The binder covers a patch of arginine repressor where a helix runs into a loop and neighboring strands, presenting charged side chains, exposed backbone and nonpolar surface.

Target sequence: MKTKTQRILAIRNILEKQRISSQEELIKQLRKKGFHLTQATLSRDLKFIRAGRIPDPEKGYVYFIPSGRGEQENILIKDNFPLNGFLSIDFAWHLGVLKTMPGYANSIASAIDRMDSYNILGTVAGDDTILIIPREGVTRNDVLNELTRLIPDLAKTF

Starting minibinder: GPDFWAYEPDFSSPEDLAYYFELARAALRRYFPRGDRELRRALREFERAFYAGRDRREVLLGFLEFARRVFRARGQPEVAEDFARLIRKIRAQ

Modelled complex:
């Protein structure tokens, strides 16, 4: 059940939500989530995901993973991409089902794909519906938080 | 202090330049949070210029210089020195 992919997602989730200043501290947080690894393994994982350290006003230096492909994500945000077609999102188990106005699904799904999020394997778009396929171990909140950056109105529906 | 830029830099790669841009932006946001409209406007302008794609290296250097000045002016000279060190590494390549 505990795969490398699940471990990487847990690391990303912890680093996004907590200020972690040492690998020892990160190992303790991972252990709480059921991941048991050595510092050598963690060091390789951090290098693999290109986690950096940035200055922090309270903890000196903390681990940080720059989000996705900022170029695509930032362009969509800056261009005020036509997200007016968004209607709602619900989940069946881990799968997201996003409803749109007729004809808007393809453009919104393309925008989601261009985010190049590690947490989202891909999307399938019909005419008014997008199926959002997250990676194994990714929570509904992880998906919602990422999508809200692209679709700010999404926060109003949940 | 420690190298907070994670790995051996390749400042000729557009992807690596974006990596450092995003790390620097995150540092500014952590130190100077919500409510600083002037800083947030500047961050958006640098982001727009950087991702316009033409001169990423020059825009990154300008952004890092801006960040260095902000940290120095706002009482964080040690962080400003971290940015100065990064600027020197980029210019050395």
């Amino acid at each position: 059940m505990k795969t490398k992919t699940q471990r990487i997602l847990a690391i990303r989730n912890i680093l996004e939500k907590q200020r972690i200043s040492s690998q020892e501290e990160l190992i303790k947080q991972l252990r709480k989530k059921g991941f048991h690894l050595t510092q050598a393994t963690l060091s390789r994982d951090l290098k693999f995901i290109r986690a950096g350290r940035i200055p922090d006003p309270e903890k000196g230096y903390v681990y940080f993973i720059p989000s996705g492909r900022g170029e695509q994500e930032n362009i969509l945000i800056k261009d005020n991409f036509p997200l007016n077609g968004f209607l709602s999102i619900d989940f069946a188990w881990h799968l997201g089902v996003l409803k749109t106005m007729p004809g808007y699904a393809n453009s919104i799904a393309s925008a989601i794909d261009r985010m190049d999020s590690y947490n989202i394997l891909g999307t399938v778009a019909g005419d008014d519906t997008i199926l959002i396929i997250p990676r194994e171990g990714v929570t509904r909140n992880d998906v919602l938080n990422e999508l809200t950056r692209l679709i700010p109105d999404l926060a109003k529906t949940f | 202090g420690p190298d907070f830029w994670a790995y051996e830099p390749d400042f000729s790669s557009p992807e690596d330049l974006a990596y450092y841009f995003e790390l620097a932006r995150a540092a500014l946001r952590r130190y100077f949070p919500r409510g600083d409209r002037e800083l947030r406007r500047a961050l958006r302008e640098f982001e727009r210029a950087f991702y316009a794609g033409r001169d990423r290296r020059e825009v990154l250097l300008g952004f890092l210089e801006f960040a260095r000045r902000v940290f120095r002016a706002r009482g964080q000279p040690e962080v400003a020195e971290d940015f100065a060190r990064l600027i020197r590494k980029i210019r050395a390549q």

All structures and outcomes here are computed predictions, not laboratory measurements. Each mutant is made from the working design, the best binder so far, and compared with it.

## Mutant 1

Binder Tyr19 hydrogen-bonds to the backbone of target Arg50 and Gly52, while Ala26 rests on target Phe64. Would Y19L+A26V make the binder better?

Prediction: Probably not; it looks unchanged, so the working design stays. Leu19 cannot make those bonds but lies against target Arg50, Ala51 and Pro66, and Val26 keeps Phe64. The binder shifts, and new contacts through its Ala6 and Glu15 may compensate.

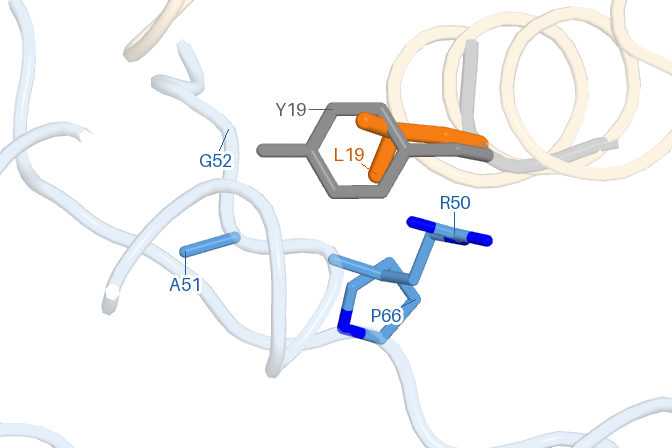
Y19L near target Arg50, Gly52 and Pro66, with the old side chain gray, the new one orange and target residues blue. Each close-up shows one of several predicted models, with close polar atoms joined by dashes; a bond that most other predictions lack is treated as absent in the text.

## Mutant 2

Besides bonding to backbone, binder Tyr19 leans on target Arg50 and Pro66; binder Arg48 has no lasting partner. Would you expect Y19I+R48E to loosen the binder's hold?

Prediction: Yes, the modelled hold loosens. Ile19 retains the packing without the hydrogen bonds, and Glu48 only grazes target Arg69. Leucine also lacked those bonds, so the cause may instead be isoleucine's branching, the charge reversal, or binder Tyr7 losing its bond to Arg50.

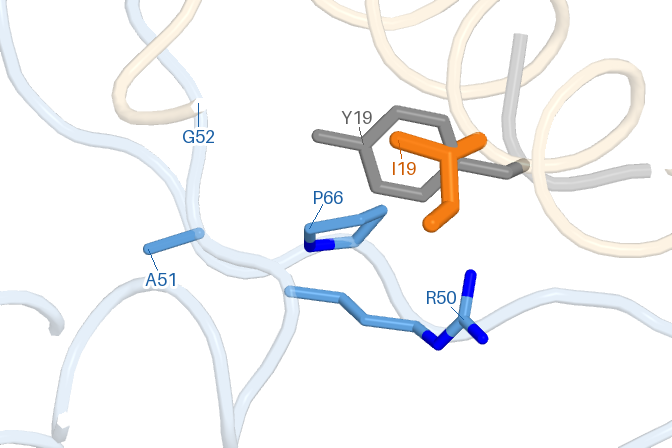
Y19I beside target Arg50, Ala51, Gly52 and Pro66.

## Mutant 3

Binder Tyr7 hydrogen-bonds to target Arg50, and Tyr31 covers target Pro55, Asp56 and Pro57. Suppose someone swapped in Y7L+Y31E. Would that be an upgrade?

Prediction: No, a computed downgrade. Leu7 leaves Arg50 and merely brushes target Lys47. Glu31 preserves tyrosine's bond to the Asp56 backbone, but an acid probably suits this acidic, proline-flanked stretch less well than a ring. Either mutation could be responsible.

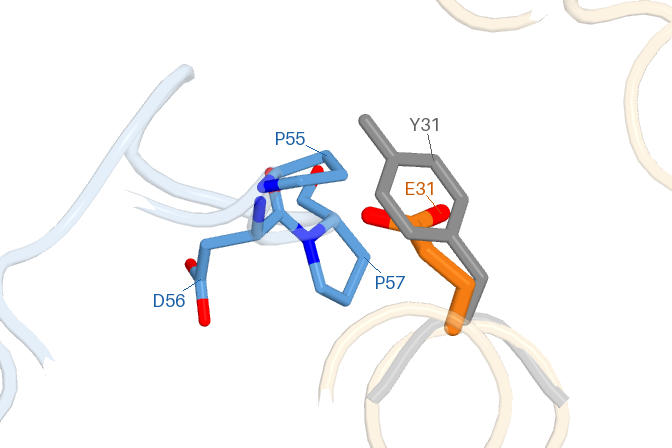
Y31E beside target Pro55, Asp56 and Pro57.

## Mutant 4

Binder Leu23 sits against target Ile54, Phe64 and Pro66, while Arg56 makes no regular contact. Is L23F+R56Y beneficial, detrimental or neutral?

Prediction: Neutral, and neither mutation is kept. Phe23 trades Pro66 for target Pro55, and Tyr56 skims target Lys78. This nonpolar patch seems to accept either hydrophobic side chain, with some repositioning.

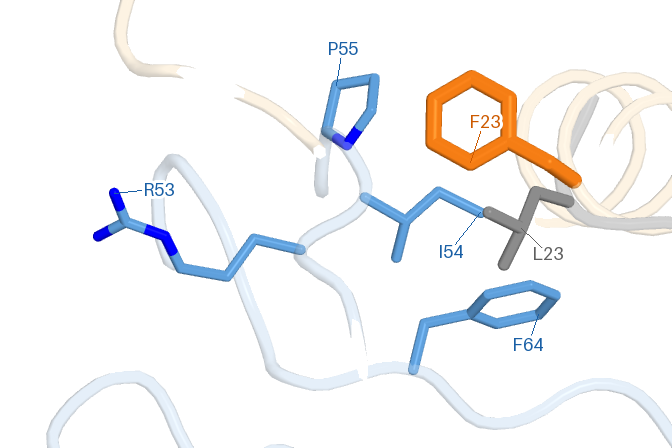
L23F near target Ile54, Pro55 and Phe64.

## Mutant 5

Binder Phe4 bonds backbone to backbone with target Arg53 and touches Ile54 and Pro55; binder Glu47 lacks a steady partner. What is the expected effect of F4D+E47A?

Prediction: It is expected to diminish binding. Asp4 touches Arg53 without forming a salt bridge, and Ala47 remains unengaged. Losing both the backbone bond and the ring's nonpolar contacts is the likely cost.

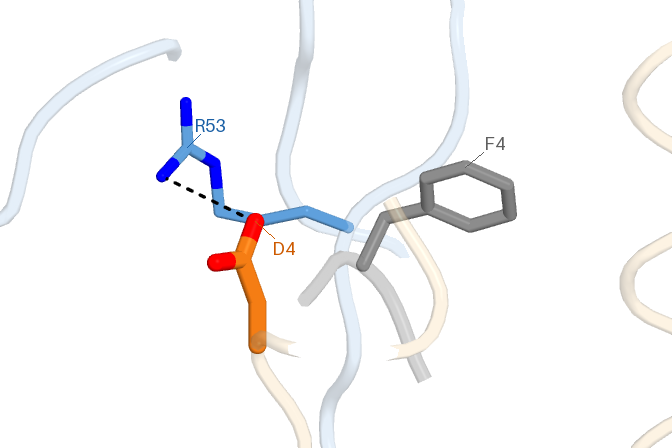
F4D beside target Arg53.

## Mutant 6

Binder Ala6 just reaches target Ala51 and Gly52, and Ala27 meets target Pro55. Would A6L+A27S make the binder better?

Prediction: Probably, yes, and this becomes the working design. Leu6 nestles among target Leu46, Ala51, Gly52, Arg53 and Tyr63, while Ser27 stays on Pro55. Leucine plausibly fills space that alanine left empty, although neither mutation is tested alone. The gain comes despite binder Tyr19 losing its bonds to Arg50 and Gly52.

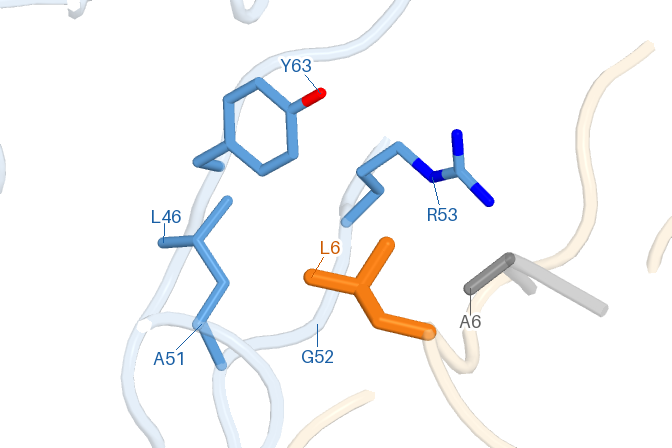
A6L among target Leu46, Ala51, Gly52, Arg53 and Tyr63.

## Mutant 7

Binder Tyr7 now touches target Lys47 and still bonds to Arg50; binder Asp82 hydrogen-bonds to target Tyr61. Would you expect Y7I+D82F to loosen the hold?

Prediction: Yes, the modelled hold loosens greatly. Ile7 touches only Arg50, and Phe82 lies against target Pro55 and Tyr61. Neither side chain can hydrogen-bond, which may explain the drop. The rearranged complex also brings binder Arg30 near the similarly charged target Arg19.

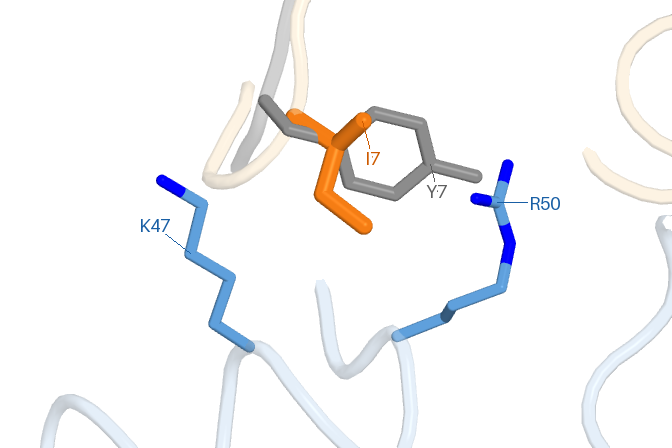
Y7I near target Lys47 and Arg50.

## Mutant 8

Binder Leu6 occupies its niche by target Leu46 and Tyr63, and Asp82 bonds to target Tyr61. Would swapping in L6I+D82H be an upgrade?

Prediction: No, a large predicted downgrade. His82 maintains a bond to Tyr61, but Ile6 leaves the niche and scarcely reaches target Arg50. The binder's loop also loses its bonds to target Arg53. Branching next to the backbone may keep isoleucine from fitting, though histidine could share the blame.

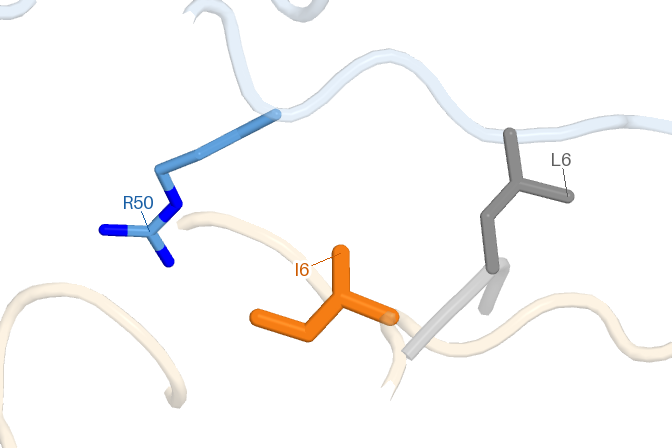
L6I near target Arg50.

## Mutant 9

Binder Tyr19 now bonds to the backbone of target Ala51 and rests on Arg50 and Pro66; binder Ala26 meets target Ile54 and Phe64. Which label fits Y19T+A26W: beneficial, detrimental or neutral?

Prediction: Strongly detrimental. Thr19 retains only Pro66, and Trp26 only Phe64. Threonine is probably too short to span the loop, and tryptophan may be too bulky where alanine fits closely.

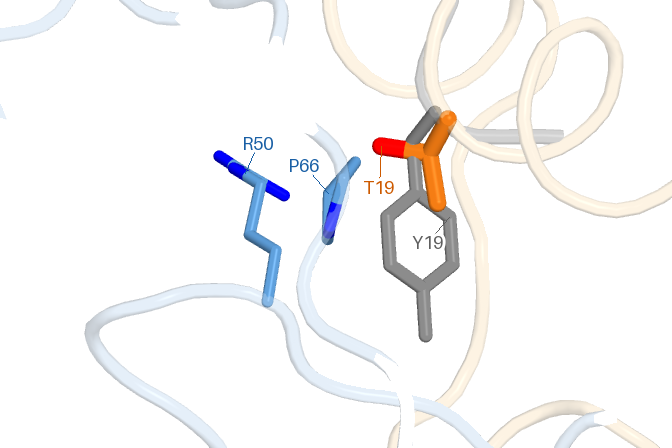
Y19T near target Arg50 and Pro66.

## Mutant 10

Binder Asp16 forms a salt bridge with target Arg50, which binder Tyr19 also contacts. How is D16Y+Y19M expected to affect binding?

Prediction: It is expected to diminish binding sharply. Both new residues touch Arg50, and Met19 reaches target Pro66, but the salt bridge and the bond from position 19 to Ala51 vanish. Binder Tyr7 releases Arg50 too. Nonpolar contact seems a poor substitute for giving this arginine polar partners.

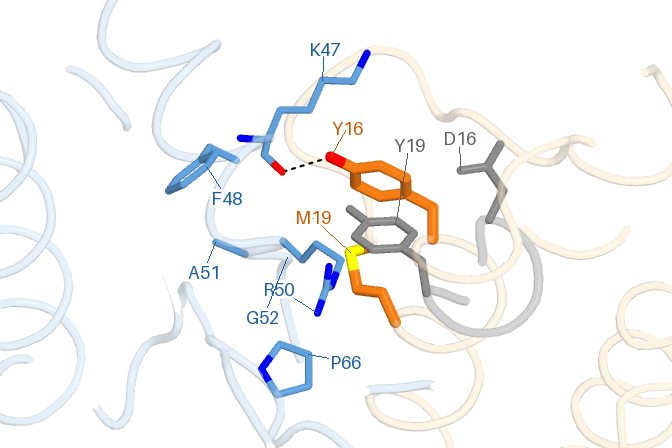
Y19M and D16Y around target Lys47, Arg50, Ala51 and Pro66.

## Mutant 11

Binder Pro2 rests on target Tyr61, and binder Tyr51 on target Arg69. Would P2E+Y51M make the binder better?

Prediction: Probably not; it looks worse. Glu2 keeps Tyr61 and adds a salt bridge to target Arg53, while Met51 has no lasting contact. The new charge pair may not offset the loss of tyrosine's contact or proline's stiffness.

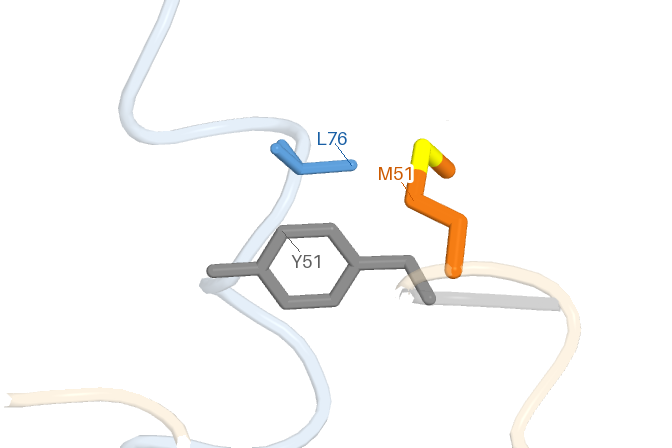
Y51M with target Leu76.

## Mutant 12

Binder Asp3 makes a backbone hydrogen bond with target Arg53, and Asp16 pairs with target Arg50. Would you expect D3Q+D16E to loosen the hold?

Prediction: No, the modelled hold tightens, making this the working design. Gln3 settles against target Tyr61, Glu16 preserves the salt bridge, and binder Tyr19 regains its bonds to the Arg50 and Gly52 backbone. Glutamate's extra reach may give Tyr19 room to do so, but the mutations' contributions cannot be separated.

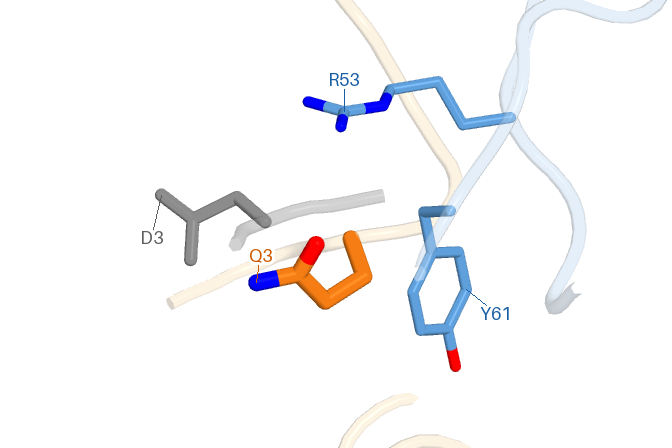
D3Q near target Arg53 and Tyr61.

## Mutant 13

Binder Phe4 bonds to the backbone of target Arg53 and now touches Tyr61; binder Glu22 only brushes target Phe64 and Pro66. Would F4Y+E22V be an upgrade?

Prediction: No, a steep computed downgrade. Tyr4 contacts target Ile54, Pro55 and Tyr61, and Val22 contacts Phe64, Pro66 and Ile77. Despite this added packing, the Arg53 backbone bond disappears, as it did with aspartate, suggesting that the loop's alignment matters more.

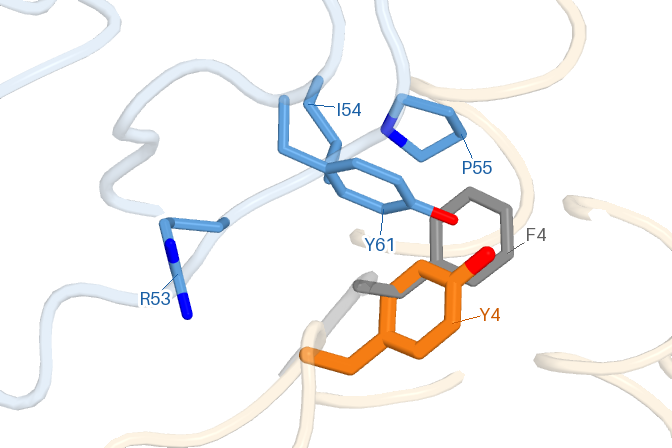
F4Y near target Arg53, Ile54, Pro55 and Tyr61.

## Mutant 14

Binder Glu15 has no steady partner, whereas binder Phe71 touches target Pro55. Is E15N+F71M beneficial, detrimental or neutral?

Prediction: Highly detrimental. Neither new residue holds a contact, and as the binder moves, its Ala26 leaves target Ile54 and its Arg30 leaves Phe64. Phe71 may both cover Pro55 and brace the binder's helices, though asparagine could also weaken the first helix.

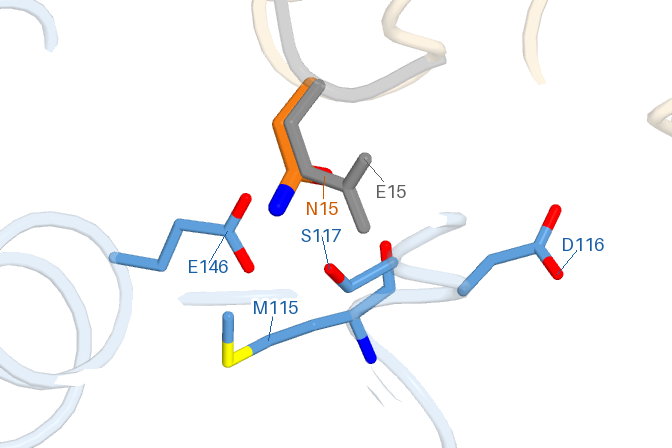
E15N with target Met115, Asp116, Ser117 and Glu146.

## Mutant 15

Binder Glu15 remains unengaged, and binder Tyr51 now touches target Gln72. What effect on binding is expected from E15Y+Y51H?

Prediction: Little or none is expected, so the working design stays. Tyr15 reaches target Leu76, Phe81 and Leu83, and His51 meets Asn74. These peripheral gains may be cancelled by central losses, including binder Leu23's contact with target Pro66.

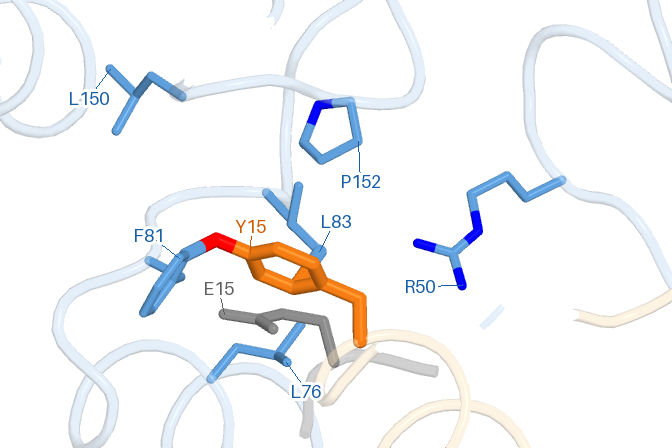
E15Y near target Leu76, Phe81 and Leu83.

## The resulting design

The best design carries D3Q+A6L+D16E+A27S. It is predicted to bind far better than the start, with a confidently modelled interface.

Final sequence: GPQFWLYEPDFSSPEELAYYFELARASLRRYFPRGDRELRRALREFERAFYAGRDRREVLLGFLEFARRVFRARGQPEVAEDFARLIRKIRAQ

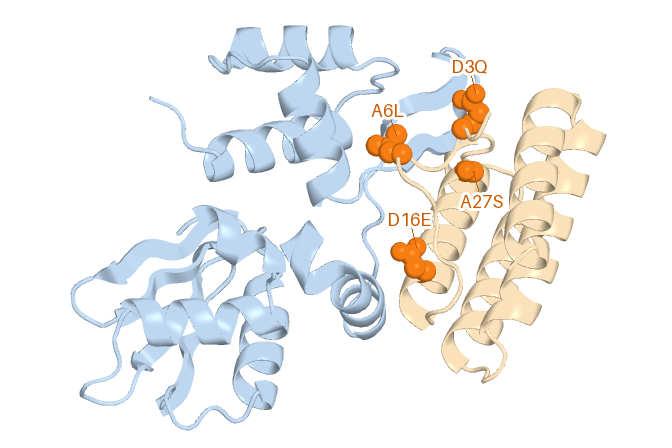
The final complex, with the target pale blue, the binder pale orange and side chains differing from the start as orange spheres.

## What the target wants

The predictions favor a binder loop held alongside target Arg53, with Phe4 supplying the backbone bond, Leu6 reaching Ala51 and Tyr63, and Gln3 against Tyr61. Around target Arg50, they favor an acid at binder position 16 and tyrosines at 7 and 19, although leucine at 19 is tolerated in the starting context.

The target's Ile54, Pro55, Phe64 and Pro66 form a nonpolar platform. It appears to suit a hydrophobic residue at binder position 23, small residues at 26 and 27, and aromatic rings at 31 and 71. Binder Asp82 adds a hydrogen bond to target Tyr61.

Because mutations come in pairs, individual blame is uncertain. Still, the predictions argue against removing the acid at binder position 16, replacing Phe4 or Phe71, putting isoleucine at 6, 7 or 19, or crowding 26 with tryptophan. Extra contacts appear to help little when established ones are lost in exchange.